# Reading a minibinder interface with a DUF370 protein, one substitution at a time

The target is a DUF370 domain-containing protein from Chloroflexota.

Target sequence: MQIVIIGEYEVSYDAAGEPALIIHHVVRGYDAAGFDAATAAELGALLAVRQKRIRELGSYRAVFGAGGDVTLYTATNQRAVYLTSEQAARLATLLTATS

Starting minibinder: MAEIERTFRQIRETLREVEALLEANRGSEGLRNYREQGEDRQELFDALVDDYEDDGDLRATLRWARSLLRSARDLFRNLKQGVRDVKAGRTPPQ

In silico complex, binder last:
Amino acid sequence: MQIVIIGEYEVSYDAAGEPALIIHHVVRGYDAAGFDAATAAELGALLAVRQKRIRELGSYRAVFGAGGDVTLYTATNQRAVYLTSEQAARLATLLTATS
Amino acid sequence: MAEIERTFRQIRETLREVEALLEANRGSEGLRNYREQGEDRQELFDALVDDYEDDGDLRATLRWARSLLRSARDLFRNLKQGVRDVKAGRTPPQ
């Protein structure tokens, strides 16, 4: 279990957990996104590539910007998470670190 | 006209109608959440169009576009009711 603050979010990651990844909005006090282990790994790989694209990740749509930022949208097309390029890189490091 | 391009046109038209209605009611704080929803959907639409032009995965793109169109139409319907509520002195549901 790793817990880090990235931007507005408290991010907890445990590859054995269910969910494995929780992105919790600190100020608003709710879980903005959650992913199982396989989807969290896929997110980490996509963030590490830093290529502009849109991908379906679990129940979320992830929009990866050319500048390296990422936005996660819910199934109802509402913005759930936004990370700057630097924040996305920190998340990529967390998710791609082998333990 | 390809189905994806027709769907994109319909999304664009619906979001333009949402924007026009919000602009016509500028200053109504009771409509702020509708404005935020419109901005989110527009941002996603722009990204979807850009990704389709770069990558061209038609099946996935059409699925996402249909979902977005449905939510844009729902937003427009809800906004119309919200405008009626504001004009009647009621607080729109959010």

All structures here are modeled, and each binding effect is a prediction drawn from them, not a measurement.

## Along the target's strands and beside its N77

The first trial, A47M, is expected to hurt. A47, on the binder's second helix, rests against V63 in a target strand, and with methionine there the model cannot place the binder reliably. The spot may have room for little more than a methyl group. The starting design remains the template, meaning the best design so far, on which the next trial is built.

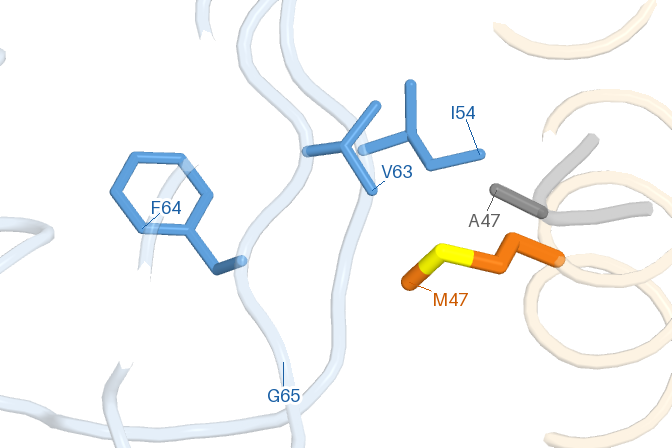
A47M near target I54, V63, F64 and G65, with the old side chain gray, the new one orange and target residues blue. Throughout, dashed lines are the polar contacts of just the one model drawn; some don't hold up in repeat predictions, and the text doesn't count them.

S67N, on helix 3, is predicted to strengthen binding greatly. Serine hydrogen-bonds to target R61, whereas asparagine bonds to N77 in a target loop, probably helped by the longer reach of its amide. Elsewhere, binder D51 gains a salt bridge and D54 a backbone hydrogen bond, both with target R53, while binder W64 leaves target R55 and E56. Some of the benefit may come from this wider adjustment. S67N joins the template.

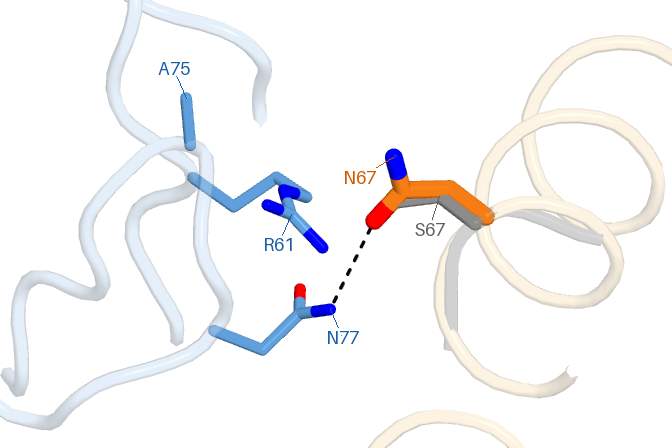
S67N with target R61, A75 and N77.

D51R is strongly disfavored by the calculation. The helix 2 aspartate pairs with target R53, lies against target I54 and hydrogen-bonds to that residue's backbone. The arginine variant has no dependable docked arrangement, plausibly because it brings positive charge toward target K52 and R53.

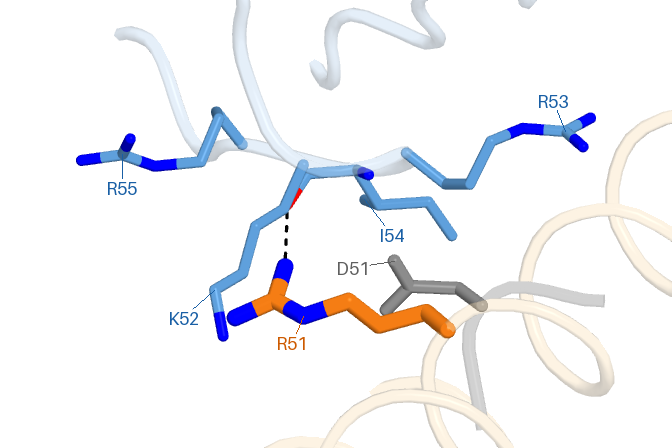
D51R beside target K52, R53, I54 and R55.

At the same position, D51W is also expected to hurt badly. Tryptophan lies against target R53 and I54, but the salt bridge and the bond to the I54 backbone disappear, as does binder D54's backbone bond to target R53. Together, these trials suggest that the site needs the carboxylate's polar interactions, which bulk cannot replace. The template keeps D51.

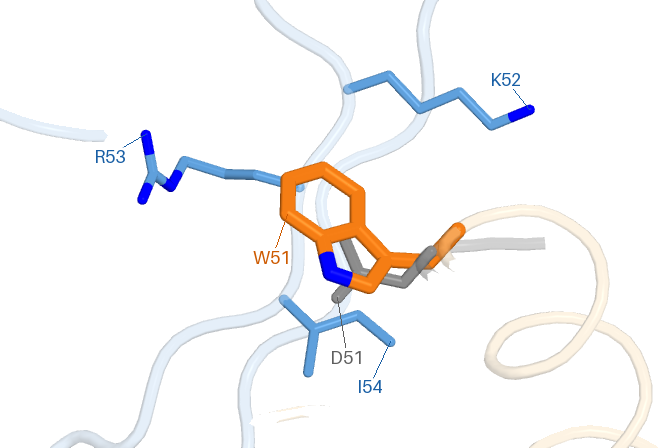
D51W beside target K52, R53 and I54.

The calculation strongly favors L44F on helix 2. Leucine touches target Y73 and N77, while phenylalanine keeps Y73 and trades the loop contact for target I54, R61 and V63. Binder N67 also gains a hydrogen bond to target R61. The broad, flat ring probably covers the nonpolar parts of these strand residues better than leucine can. The template now carries L44F+S67N.

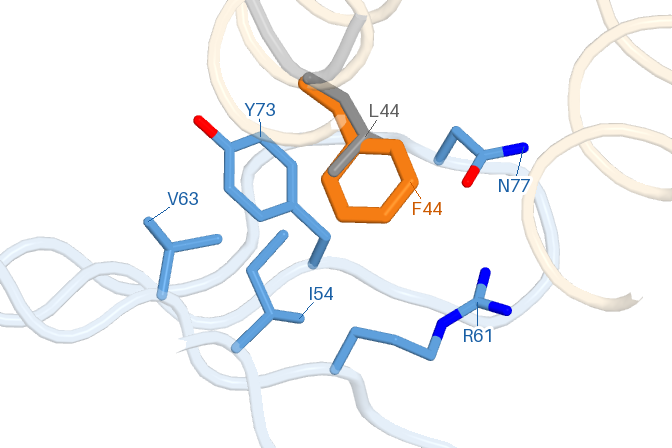
L44F among target I54, R61, V63, Y73 and N77.

## The stretch from target K52 to E56

D50E is predicted to weaken binding. On helix 2, D50 forms a salt bridge with target K52. Glutamate finds no lasting partner on the target, and neighboring binder D51 loses its bridge to target R53. Since the charge is unchanged, the likely problem is geometry: an extra methylene can carry a carboxylate out of position.

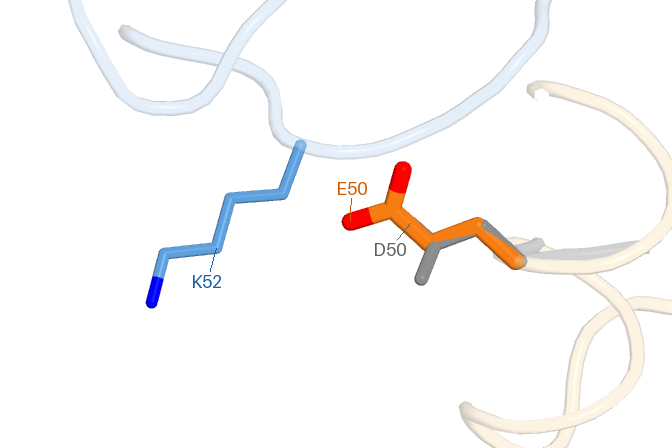
D50E with target K52.

With W64K, on helix 3, binding is predicted to weaken sharply. Tryptophan leans on target I54 and R61. Lysine keeps I54 and meets target E56 instead of R61, and the bridge from binder D51 to target R53 is lost. A thin, flexible chain seems a poor replacement for the indole surface, even with an opposite charge nearby. D50 and W64 both stay in the template.

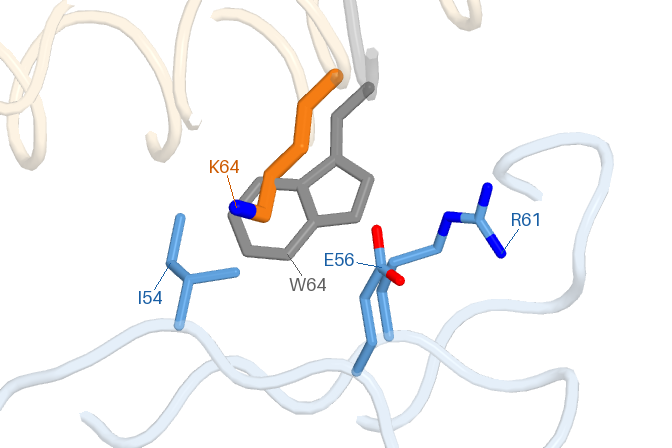
W64K with target I54, E56 and R61.

## Target Y73 and the loop that follows

E43D is expected to make no appreciable difference. The helix 2 glutamate sits against target Y73 and hydrogen-bonds to it, while the shorter aspartate forms a salt bridge with target R79 instead. One polar interaction apparently pays for the other, so shortening an acid can be tolerated when another partner is available. The template keeps E43.

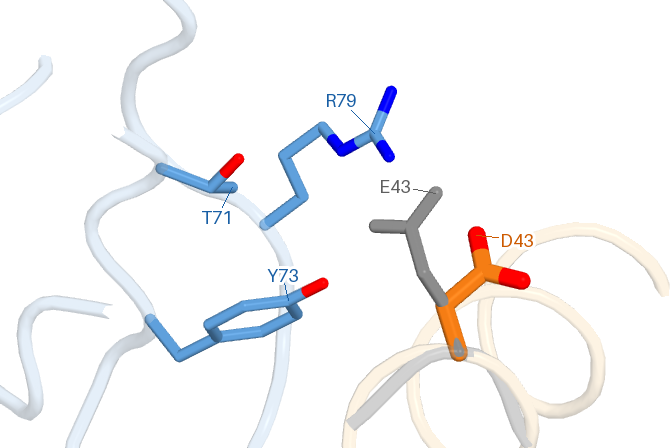
E43D near target T71, Y73 and R79.

R41P is heavily disfavored by the calculation. The arginine hydrogen-bonds to target Q78 and the backbone of target T76, and the proline variant yields no trustworthy model of the complex. Proline cannot donate those bonds, and it also lacks the backbone NH that helps hold helix 2 together. Either effect could contribute.

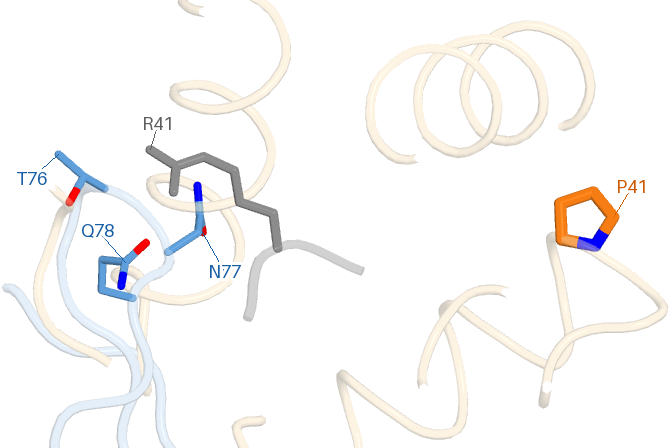
R41P, with the variant laid onto the earlier design's pose, near target T76, N77 and Q78.

One residue earlier, D40F is expected to hurt severely. The aspartate nestles against target Q78 and R79, hydrogen-bonding to Q78 and to the backbone of R79. With phenylalanine, the binder's placement becomes uncertain. A bulky ring with no comparable acceptor probably suits this polar loop poorly.

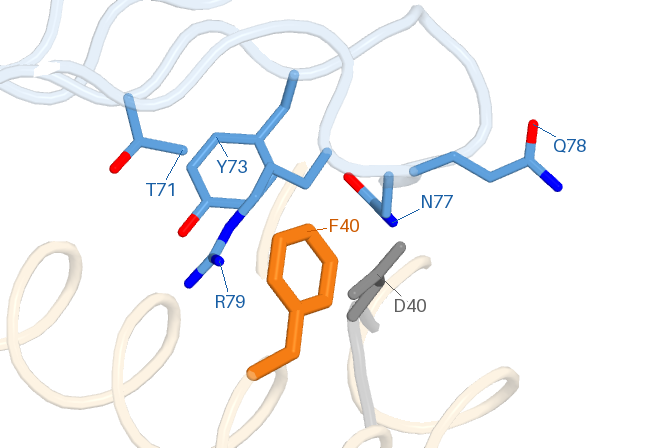
D40F with target T71, Y73, N77, Q78 and R79.

The calculation is essentially indifferent to L68H on helix 3. Both side chains touch target N77, and histidine adds a hydrogen bond to it, while binder S71 gains one to the target T76 backbone. In exchange, binder R41 loses its bond to that backbone, binder F44 leaves target I54, and binder N67 releases target R61. The gains and losses appear to cancel, and the template retains L68.

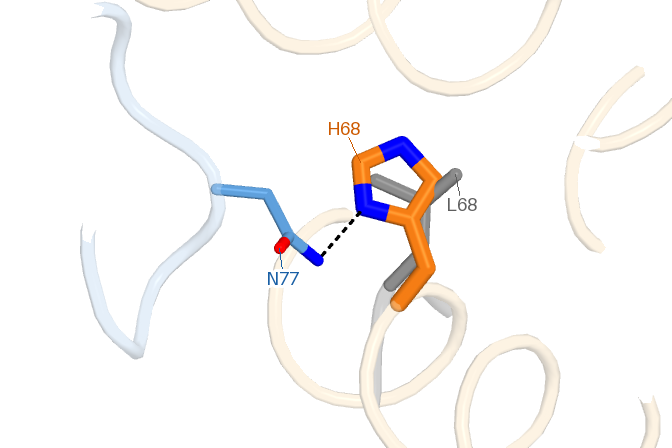
L68H beside target N77.

## The binder's loop between helices 2 and 3

G56P is predicted to weaken binding substantially. The glycine only grazes target R53, yet the proline variant cannot be docked with confidence, so direct contacts do not explain the result. Glycine allows backbone angles that proline forbids, and the loop may need them to position the flanking helices.

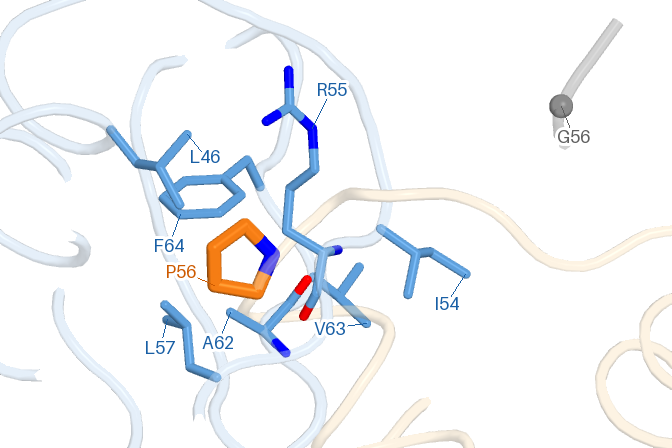
G56P, with the variant laid onto the earlier design's pose, shown with target residues including I54, R55, L57 and V63.

## Helix 2 across the target's strands and loop

F44I is expected to hurt a great deal. Isoleucine gives up the ring's contacts with target I54, R61 and V63 and touches Y73 and N77, as the original leucine did. Binder D40 gains contact with target Y73 and a bridge to R79, and binder E43 reaches target V63, but binder D40 and R41 both lose their bonds to the target loop's backbone. Hydrophobic character alone seems insufficient without the ring's reach and shape.

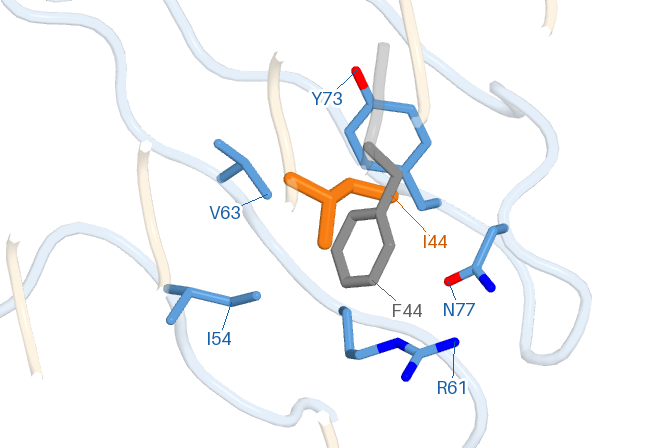
F44I among target I54, R61, V63, Y73 and N77.

The calculation strongly disfavors D40L. Leucine still touches target R79 but makes none of the aspartate's hydrogen bonds. Binder R41 also loses its bond to target T76, binder N67 its bond to target R61, and binder L68 its contact with target N77. Leucine is shaped much like aspartate, so this trial and D40F point to lost polarity as their shared problem.

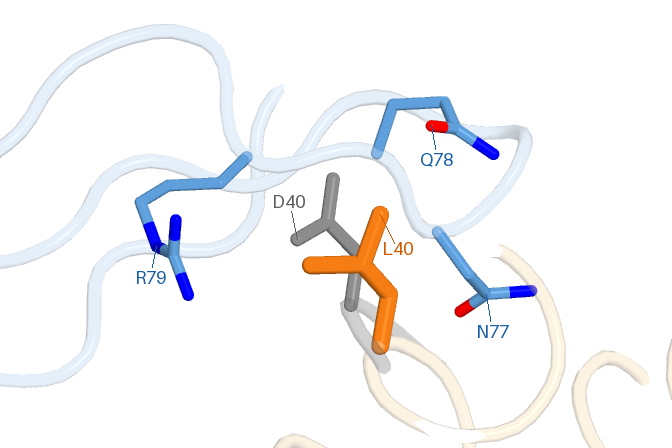
D40L beside target N77, Q78 and R79.

R41D is predicted to weaken binding markedly. Where arginine bonds to target T76 and Q78, aspartate merely brushes target N77. The losses spread to binder E43's packing against target Y73, binder D51's bridge to target R53 and binder N67's bond to target R61. Read alongside R41P, this suggests that a long hydrogen-bond donor matters here, beyond any disruption proline causes in the helix.

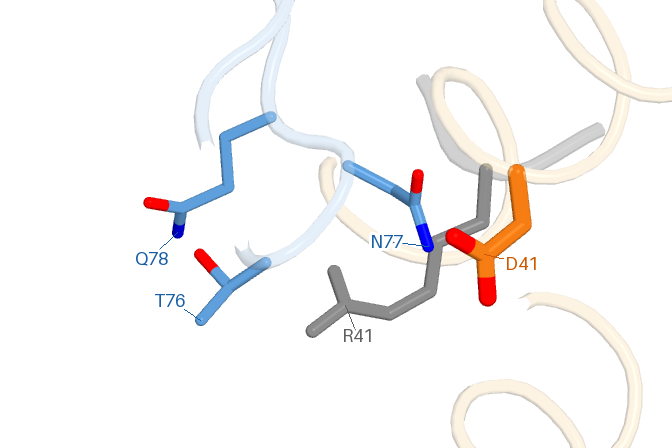
R41D beside target T76, N77 and Q78.

A47E is disfavored by the calculation. Glutamate keeps alanine's contact with target V63, but binder F44, one helical turn away, loses target I54. As with methionine, crowding is a reasonable guess, and placing a charge against valine may add a cost.

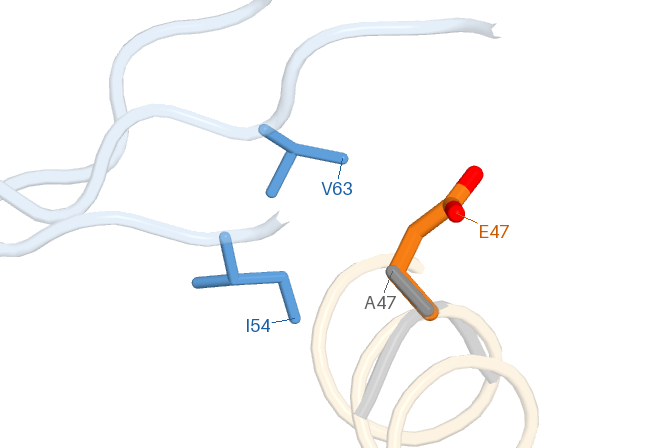
A47E near target I54 and V63.

E43R is expected to hurt considerably. Arginine abandons the glutamate's interactions with target Y73 and forms a salt bridge with target D69, but it also sits close to the positive target R79. Binder D40 gains a bridge to R79, while it and binder R41 lose their bonds to the target loop's backbone. Given that aspartate is tolerated here, repulsion and the altered grip on the loop probably outweigh the new bridges.

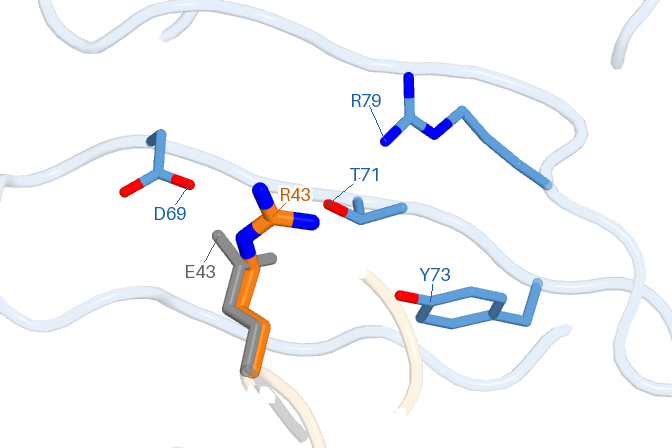
E43R, with the old binder laid onto the new pose, near target D69, T71, Y73 and R79.

F44W is predicted to weaken binding greatly. Tryptophan touches target V63, Y73 and N77 but misses I54 and R61, and the binder shifts on the target. Binder D40 turns to target Y73 and a bridge with R79, and the loop backbone bonds from binder D40 and R41 vanish again. The larger ring apparently cannot sit where phenylalanine does, so the template keeps F44.

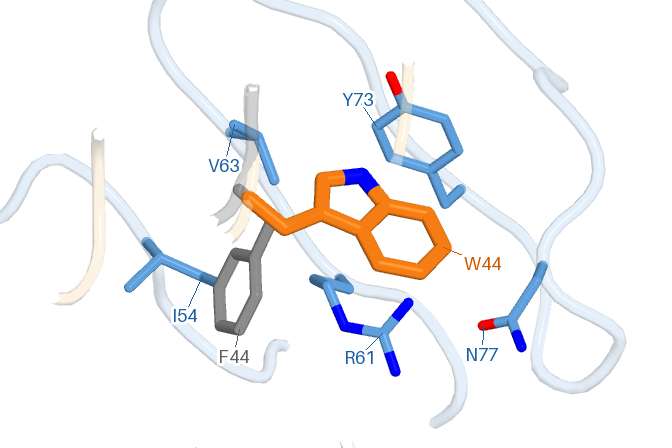
F44W, with the old binder laid onto the new pose, among target I54, R61, V63, Y73 and N77.

## The interface as a whole

The best design of the series is L44F+S67N, which has a confidently modeled interface and is predicted to bind far better than the start.

Its sequence is: MAEIERTFRQIRETLREVEALLEANRGSEGLRNYREQGEDRQEFFDALVDDYEDDGDLRATLRWARNLLRSARDLFRNLKQGVRDVKAGRTPPQ

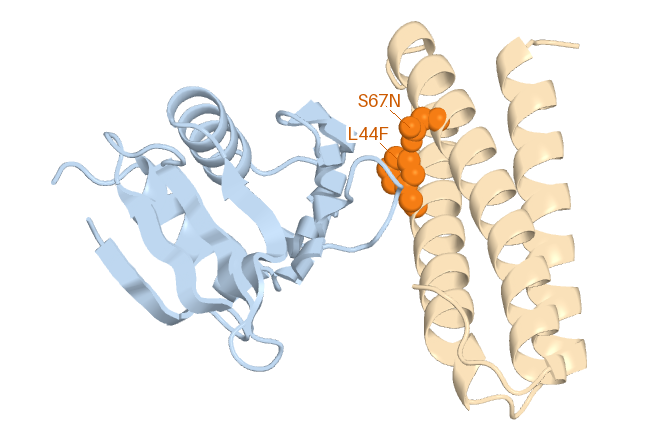
The whole final complex, with the target pale blue, the binder pale orange and the side chains that differ from the start as orange spheres.

The predictions favor a closely fitted nonpolar center. Phenylalanine at binder position 44 spans target I54, R61, V63 and Y73, and outranks leucine, isoleucine and tryptophan. Nearby, they favor a small alanine at binder position 47, facing target V63, and tryptophan at 64, over target I54 and R61.

Around that center, they favor polar side chains of suitable length and charge. Binder D50 and D51 pair with target K52 and R53. Binder D40, R41 and N67 hydrogen-bond to the target loop from A75 to R79, including its backbone. There is some freedom at binder position 43, which accepts either acid, and at 68, which accepts leucine or histidine.

The calculation argues against reversing charges at binder positions 41, 43 or 51, replacing D40 or D51 with hydrophobic residues, lengthening A47 or D50, and putting proline at 41 or 56. It also favors keeping the hydrogen bonds to the target loop's backbone over variants that trade them for new salt bridges.